# Mutations in a helical minibinder against a cAMP-binding domain

The binder covers a largely hydrophobic surface formed by a long target helix, a shorter helix and neighbouring loops. The target is a Bacillota protein annotated as a cAMP-binding domain of CRP or of a cAMP-dependent protein kinase regulatory subunit. All structures and binding effects described here are computed, and none is measured.

Target sequence: MSTVSELFQGLSKEEVEVFLGESLAKKSVVKKGEKIFSQGDKPKYLYILEEGAVVVESISQSGKRSIVNIFKESGTVFGEVYLYLGDGVYDYSCSANENSVVLSIPREKLSFNEMSDSVKVKIINNMLTILSKKALYLNKKLLIATSFSIREKLAKYFLEQAGESELVELSFTREELADYLGVTRPSISRELMNMNSEGLIEIRKNSIVIDRNKLHKFL

Starting binder sequence: SRRRRRRRLKALREAVDELIEYLRSIRRKLKRVMRSGNGEERLDEIQEDLRRFARRLREVVKAFNE

This is the structural model for those sequences.
Amino acid sequence: MSTVSELFQGLSKEEVEVFLGESLAKKSVVKKGEKIFSQGDKPKYLYILEEGAVVVESISQSGKRSIVNIFKESGTVFGEVYLYLGDGVYDYSCSANENSVVLSIPREKLSFNEMSDSVKVKIINNMLTILSKKALYLNKKLLIATSFSIREKLAKYFLEQAGESELVELSFTREELADYLGVTRPSISRELMNMNSEGLIEIRKNSIVIDRNKLHKFL
Amino acid sequence: SRRRRRRRLKALREAVDELIEYLRSIRRKLKRVMRSGNGEERLDEIQEDLRRFARRLREVVKAFNE
Repeated sequence: MSTVSELFQGLSKEEVEVFLGESLAKKSVVKKGEKIFSQGDKPKYLYILEEGAVVVESISQSGKRSIVNIFKESGTVFGEVYLYLGDGVYDYSCSANENSVVLSIPREKLSFNEMSDSVKVKIINNMLTILSKKALYLNKKLLIATSFSIREKLAKYFLEQAGESELVELSFTREELADYLGVTRPSISRELMNMNSEGLIEIRKNSIVIDRNKLHKFL
Repeated sequence: SRRRRRRRLKALREAVDELIEYLRSIRRKLKRVMRSGNGEERLDEIQEDLRRFARRLREVVKAFNE
């Protein structure tokens, strides 16, 4: 059971094995489309994505689905916010976005009573890092959501993804990108074609080349 | 209205900025605990701080998705 995760940064292999054994961690294979947890369920586990991808989504009263987050990086911790809530329910559903391997750790087994202080400190420090990353991700989504136009949203998104580069590697499908930005898939496709024809971007098979100077004009 | 929604979203973003600063304060407390050697009871206090953070973060996420 060799699990690599941001939760275990700085722990020895032996420390991780002891932690997972004592916590009764369980590995599960989850097919694309299968639920890991459902909106309204009581939280019971902390999860680690070992392989594949998972999507967290909101379903409105009208049945409209919105992507809250997608996790594709091996070792990503999810469900951690609800672990600390004593009496809450999941606000969102989570399902496998492709065939996945997920490690689940029962919430009641995450007590540190028998762990050395050094292991507890490492896990707490790693959780602080994980929560910081989640807060920063939400901050970026909120920034994009304040934009008035689809073009402004796309410009902000591409400039952030590129960093100092002019190349954006695409990890989202058009539908996933549309859900991430809070717009429709047809409007994204149309705007991308317009931006491409105007020379603001150049669309490739799995990437987009941006003109940073031209995109900054829409910020 | 779009203007009212934008102002609400900006307020939520400010709340997230405060939560990020709160995490930094918790990390500073953790570092002090490590230096002092007053481990067990102080680590429990930090875990309670994380619980408060998580509750507030959940509230922001819910408000954003409404």

The binder has 66 residues, so every higher number below belongs to the target. Its first helix follows the target from Phe148 back to Val121, and its second crosses Phe112, Tyr84 and Tyr92. Each variant is built on and compared with the working design, the best predicted binder up to that point.

## p.Leu43Lys

With p.Leu43Lys, predicted binding weakens sharply. Leu43, on the second helix, rests against target Lys120 and Val121, whereas lysine shifts to Phe112 and hydrogen-bonds to the Met115 backbone. A positive charge may be poorly suited to this partly hydrophobic site beside Lys120. Far away, binder Arg6 and Arg13 also lose hydrogen bonds to the target backbone.

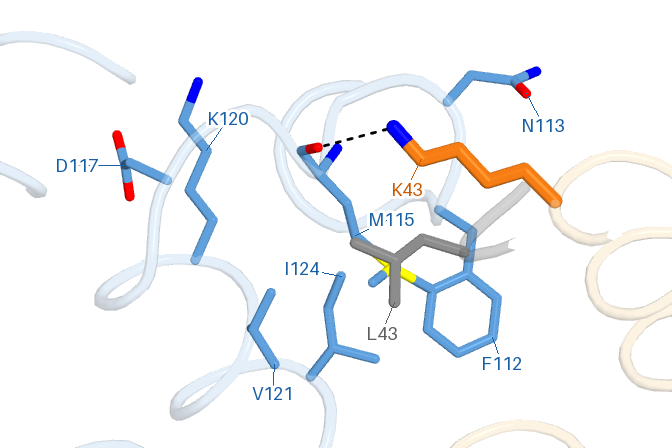
p.Leu43Lys near Phe112, Lys120 and Val121, with the old side chain gray, the new one orange and target residues blue. Throughout, dashed lines are the polar contacts of just the one model drawn; some don't hold up in repeat predictions, and the text doesn't count them.

## p.Arg13Met, p.Leu30Phe and p.Leu50Ile

Placed in the working design, p.Arg13Met, p.Leu30Phe and p.Leu50Ile seem unfavorable to predicted binding. Met13 still touches target Leu142 and Leu143 but gives up arginine's hydrogen bonds to Asn139. Phe30 keeps leucine's partners, and Ile50 adds Phe112 and Leu128. The lost polar bonds are a plausible cause, although no mutation is isolated.

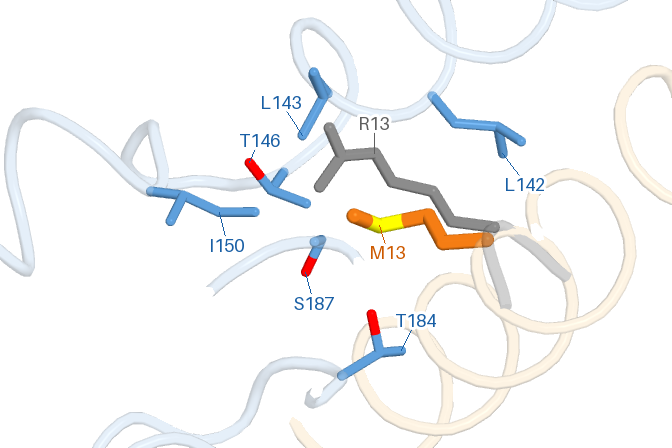
p.Arg13Met near target Leu142 and Leu143, with the old binder laid onto the new pose.

## p.Arg13Gln, p.Asp17Asn and p.Phe64Met

On balance, the p.Arg13Gln, p.Asp17Asn and p.Phe64Met variant looks like a step backward in the prediction. Gln13 bonds to the side chain of target Asn139 but no longer to its backbone, and Asn17 loses aspartate's bond to the same residue. Met64 lets go of Lys141 and Ala145. Any of these losses could contribute.

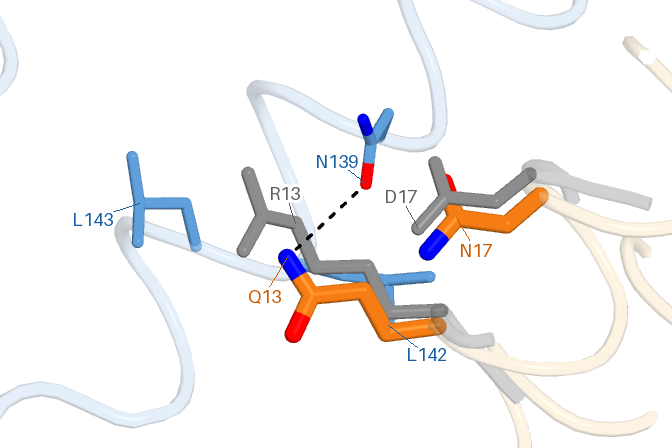
p.Arg13Gln and p.Asp17Asn beside target Asn139, Leu142 and Leu143.

## p.Arg6His, p.Val61Ser and p.Phe64Arg

The combination of p.Arg6His, p.Val61Ser and p.Phe64Arg greatly weakens predicted affinity. His6 preserves the contacts with target Thr146 and Phe148, while Ser61 hydrogen-bonds to Tyr92 without valine's packing. Arg64 abandons Leu138 and Ala145 and brings a like charge close to Lys141, suggesting repulsion alongside lost hydrophobic contact.

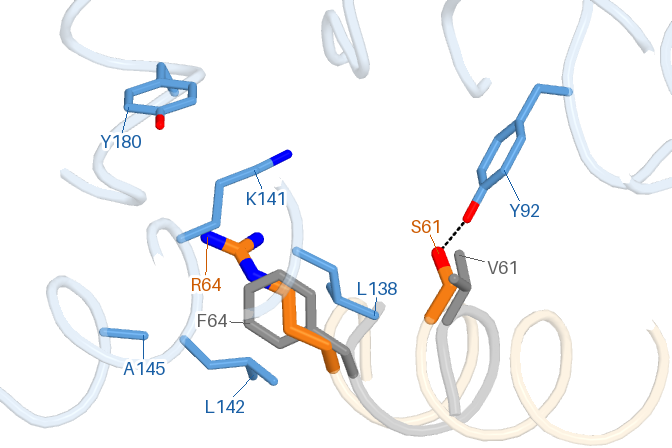
p.Phe64Arg and p.Val61Ser with target Tyr92, Leu138, Lys141 and Leu142.

## p.Met34Phe, p.Arg51Ile and p.Phe64Met

Through p.Met34Phe, p.Arg51Ile and p.Phe64Met, the binder's predicted affinity falls steeply. In the working design, Met34 touches target Val121, Arg51 lies against Tyr84, and Phe64 covers the patch around Leu142. The variant cannot be placed reliably on the target, so contacts offer no explanation.

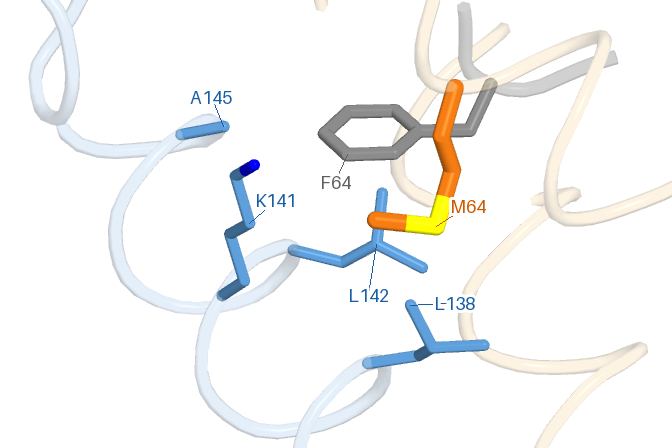
p.Phe64Met with target Leu138, Lys141, Leu142 and Ala145.

## p.Val16Met, p.Arg27Lys and p.Arg35Glu

If the binder carries p.Val16Met, p.Arg27Lys and p.Arg35Glu, it is expected to bind much less strongly. Lys27 keeps the charge but loses arginine's hydrogen bonds to target Asn125 and Thr129, perhaps because a single amino group cannot span both. Met16 adds contact with Leu142, while nearby binder Arg13 loses its bonds to Asn139. Position 35 has no lasting target contact in either form.

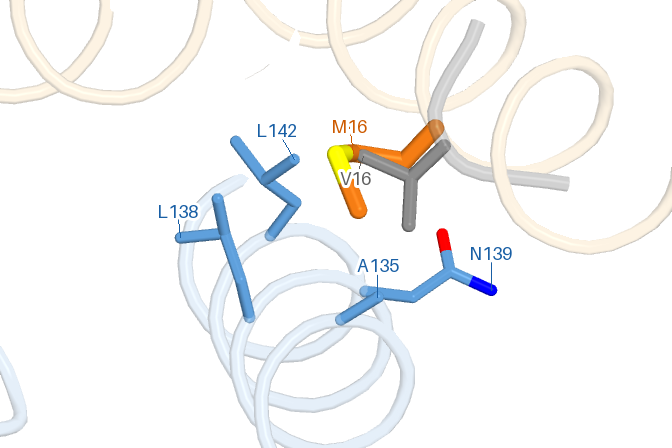
p.Val16Met among target Ala135, Leu138, Asn139 and Leu142.

## p.Ala54Gly

With p.Ala54Gly, modelled binding weakens. The alanine methyl group, midway along the second helix, sits against target Val81 and Tyr84, whereas glycine only grazes Val81 and Leu85. Removing it probably leaves a hydrophobic space unfilled, and glycine also tends to destabilize helices.

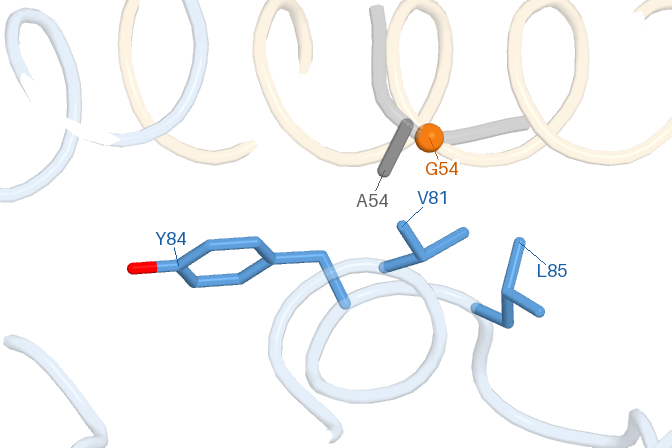
p.Ala54Gly facing target Val81, Tyr84 and Leu85.

## p.Arg13His

In the working design, p.Arg13His seems inconsequential for predicted binding. Histidine still hydrogen-bonds to target Asn139 and lies against it and Leu142, although the backbone bond and the Leu143 contact disappear. A polar side chain that both bonds to and covers Asn139 appears sufficient. The working design keeps arginine.

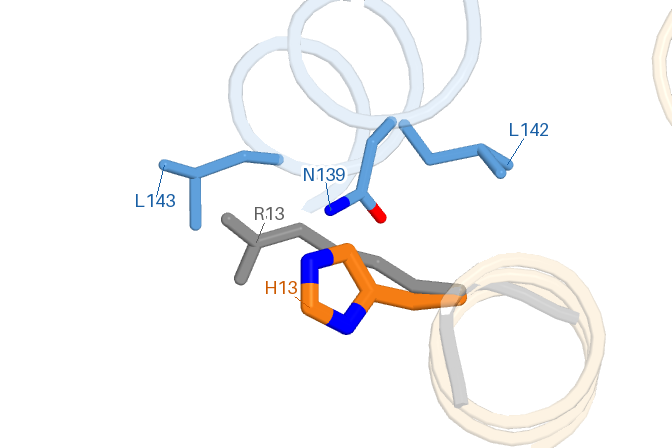
p.Arg13His beside target Asn139, Leu142 and Leu143.

## p.Ala54Met

The p.Ala54Met variant looks like an improvement in the prediction. Methionine retains target Val81 and Tyr84 and reaches further, to Met127 and Leu131. Taken with the glycine result, this suggests a hydrophobic pocket that alanine only partly fills and a long, flexible side chain suits. Met54 joins the working design.

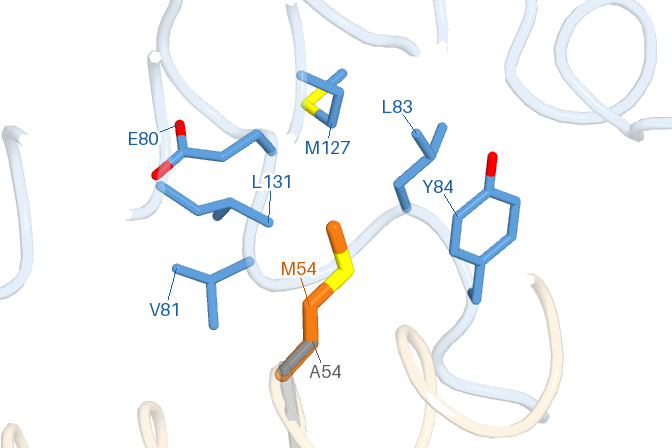
p.Ala54Met among target Val81, Tyr84, Met127 and Leu131.

## p.Leu12Ala, p.Leu50Tyr and p.Arg51Gln

The set of p.Leu12Ala, p.Leu50Tyr and p.Arg51Gln severely weakens predicted affinity. Before mutation, Leu12 touches target Leu142, Leu50 nestles among Tyr84, Phe112 and Leu128, and Arg51 flanks Tyr84. Alanine may be too small and tyrosine too bulky, but without a dependable model of the complex these remain guesses.

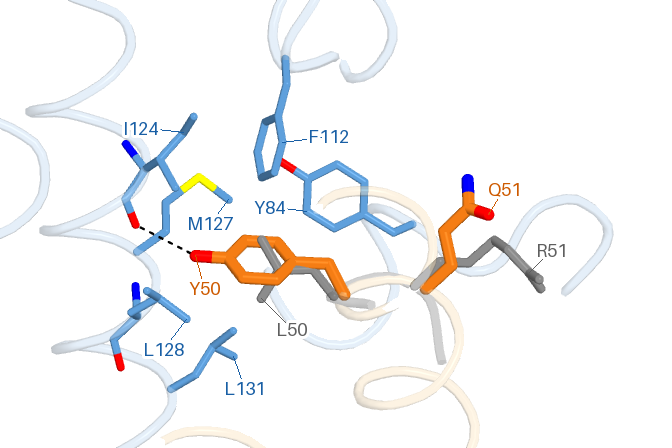
p.Leu50Tyr and p.Arg51Gln near target Tyr84, Phe112 and Leu128.

## p.Leu12Phe, p.Leu30Val and p.Phe64Tyr

Through p.Leu12Phe, p.Leu30Val and p.Phe64Tyr, computed affinity drops sharply. Binder Leu12 and Phe64 share target Leu142, so enlarging both could crowd it, while valine may fall short of Leu30's partners Val121, Ile124 and Asn125. The variant's position is too uncertain to confirm either idea.

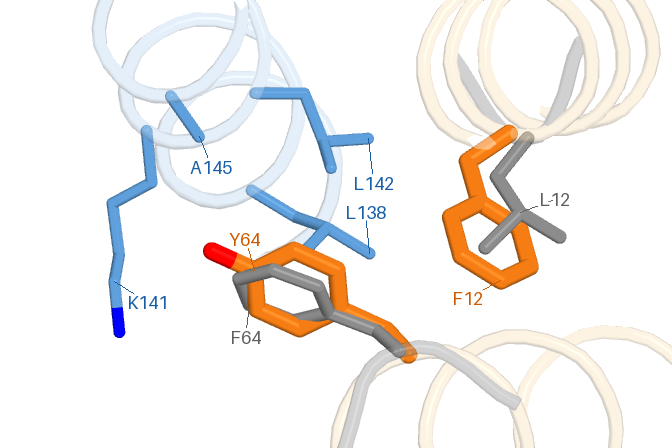
p.Phe64Tyr and p.Leu12Phe around target Leu138, Lys141 and Leu142.

## p.Val61Leu

If the binder carries p.Val61Leu, it is predicted to bind far less strongly. Val61, near the end of the second helix, sits against target Tyr92, and with leucine no trustworthy binding arrangement emerges. Leucine's branched tip may fit poorly here, though there are no contacts to show it.

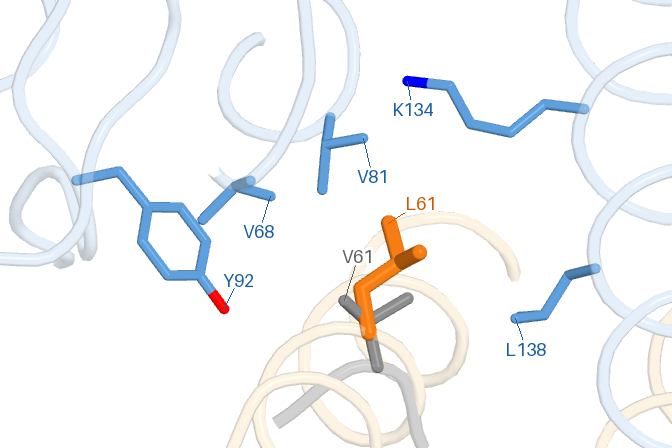
p.Val61Leu near target Val68, Tyr92 and Leu138.

## p.Leu23Thr, p.Arg58Ile and p.Val61Met

With p.Leu23Thr, p.Arg58Ile and p.Val61Met, predicted binding weakens. Thr23 loses target Leu131. Ile58 keeps the hydrophobic contacts but forfeits arginine's salt bridge to Asp91 and hydrogen bond to the Val89 backbone. These losses are plausible causes. Met61 stays against Tyr92, so length alone is unlikely to explain the leucine result.

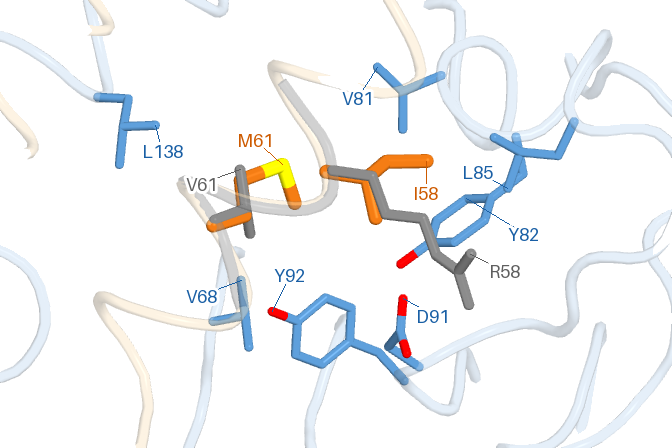
p.Arg58Ile and p.Val61Met with target Val81, Tyr82, Asp91 and Tyr92.

## p.Leu9His, p.Arg13Tyr and p.Val16Ile

Introduced together, p.Leu9His, p.Arg13Tyr and p.Val16Ile seem highly unfavorable to predicted binding. They alter successive turns of the first helix, where Leu9 meets target Leu142 and Ala145, Arg13 bonds to Asn139, and Val16 meets Ala135 and Leu138. No credible complex is obtained, and the cause remains unresolved.

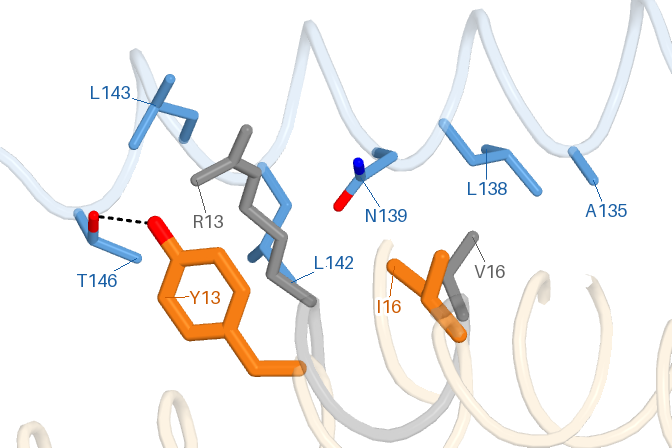
p.Arg13Tyr and p.Val16Ile along target Ala135, Asn139 and Leu142.

## p.Lys10Leu, p.Leu57Tyr and p.Phe64Val

The p.Lys10Leu, p.Leu57Tyr and p.Phe64Val variant looks like a step forward in the prediction. Leu10 settles against target Thr146, which lysine only brushes. Tyr57 packs against Val81 and Ala135, where leucine makes little contact. Val64 retains Leu138 and Leu142 but releases Lys141 and Ala145. Closer packing at positions 10 and 57 may outweigh that loss, but no single mutation can be credited. All three join the working design.

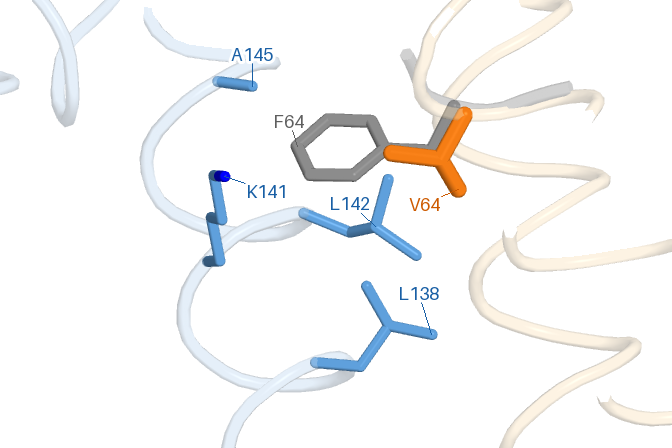
p.Phe64Val with target Leu138, Lys141, Leu142 and Ala145.

## p.Arg27Met

The p.Arg27Met mutation greatly weakens predicted affinity. Methionine preserves the first helix's contact with target Leu128 but cannot replace the hydrogen bonds to Asn125 and Thr129. The earlier lysine variant loses these too, which suggests that arginine's guanidinium group supplies something neither charge nor packing alone provides.

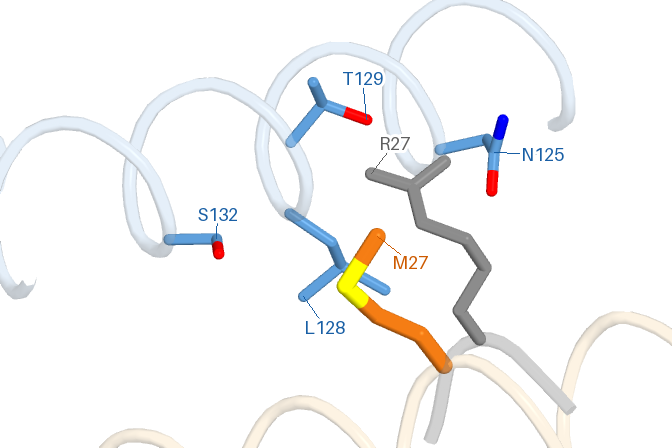
p.Arg27Met facing target Asn125, Leu128 and Thr129.

## p.Arg2Glu

With the binder modified by p.Arg2Glu, its predicted affinity holds roughly steady. Arg2 touches target Phe148 and bonds to its backbone, whereas glutamate makes no persistent contact. This exposed tip of the helix probably contributes little. The working design retains Arg2.

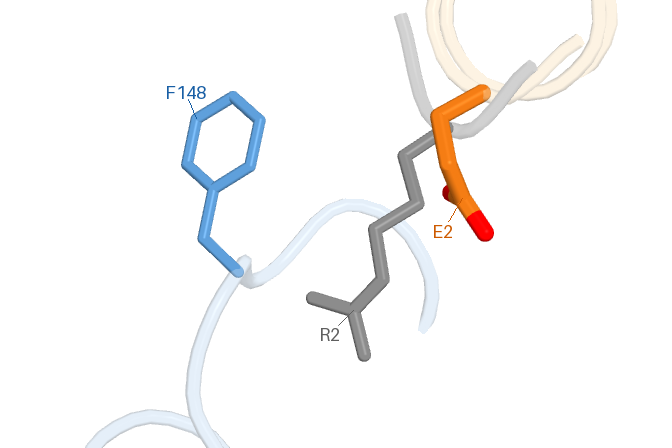
p.Arg2Glu beside target Phe148.

## p.Arg6Glu, p.Arg13Ile and p.Leu43Ala

If the binder carries p.Arg6Glu, p.Arg13Ile and p.Leu43Ala, it is expected to bind less strongly. Glu6 disengages from target Thr146 and Phe148, and Ile13 keeps only Leu142, losing the bonds to Asn139. Position 43 is marginal here before and after mutation, so the first-helix losses are the likelier cause, despite a new hydrogen bond from binder Tyr57 to Glu80.

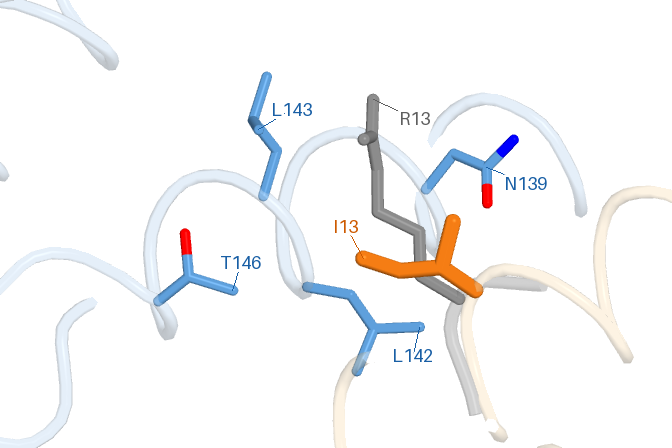
p.Arg13Ile near target Asn139, Leu142 and Leu143.

## The resulting design and the target's preferences

The best design carries p.Lys10Leu, p.Ala54Met, p.Leu57Tyr and p.Phe64Val. It is predicted to bind far better than the starting binder, with a confidently modelled interface.

Final binder sequence: SRRRRRRRLLALREAVDELIEYLRSIRRKLKRVMRSGNGEERLDEIQEDLRRFMRRYREVVKAVNE

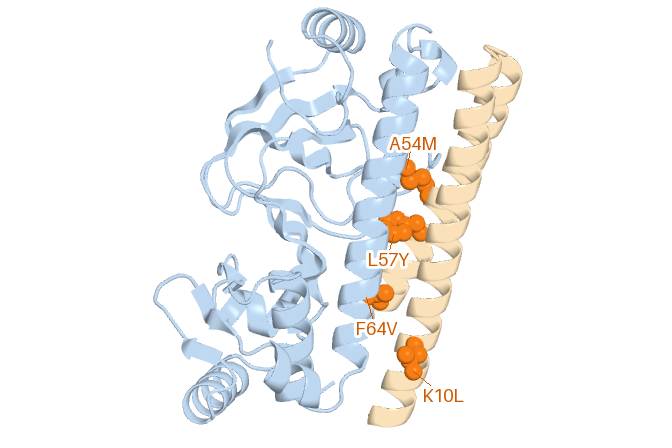
The final complex, with the target pale blue, the binder pale orange and side chains that differ from the start as orange spheres.

The predictions favor a well-filled hydrophobic centre. The clearest case is methionine at binder position 54, against target Val81, Tyr84 and Leu131. Leu10, Tyr57 and Val64 are favored as a group. Aliphatic residues at binder positions 9, 12, 16, 23, 30 and 50 line the rest of the interface, though their individual importance is untested.

Around this centre, the predictions favor specific hydrogen bonds: binder Arg27 to target Asn125 and Thr129, and arginine or histidine at position 13 to Asn139. With weaker evidence, they support keeping binder Arg58 paired with target Asp91 and binder Arg6 with Thr146, while position 2 appears tolerant.

The predictions disfavor lysine at binder position 43, glycine at 54 and leucine in place of Val61. They also argue against a positive charge at 64, beside target Lys141, and against trading the hydrogen-bonding side chains at 13 and 27 for hydrophobic ones.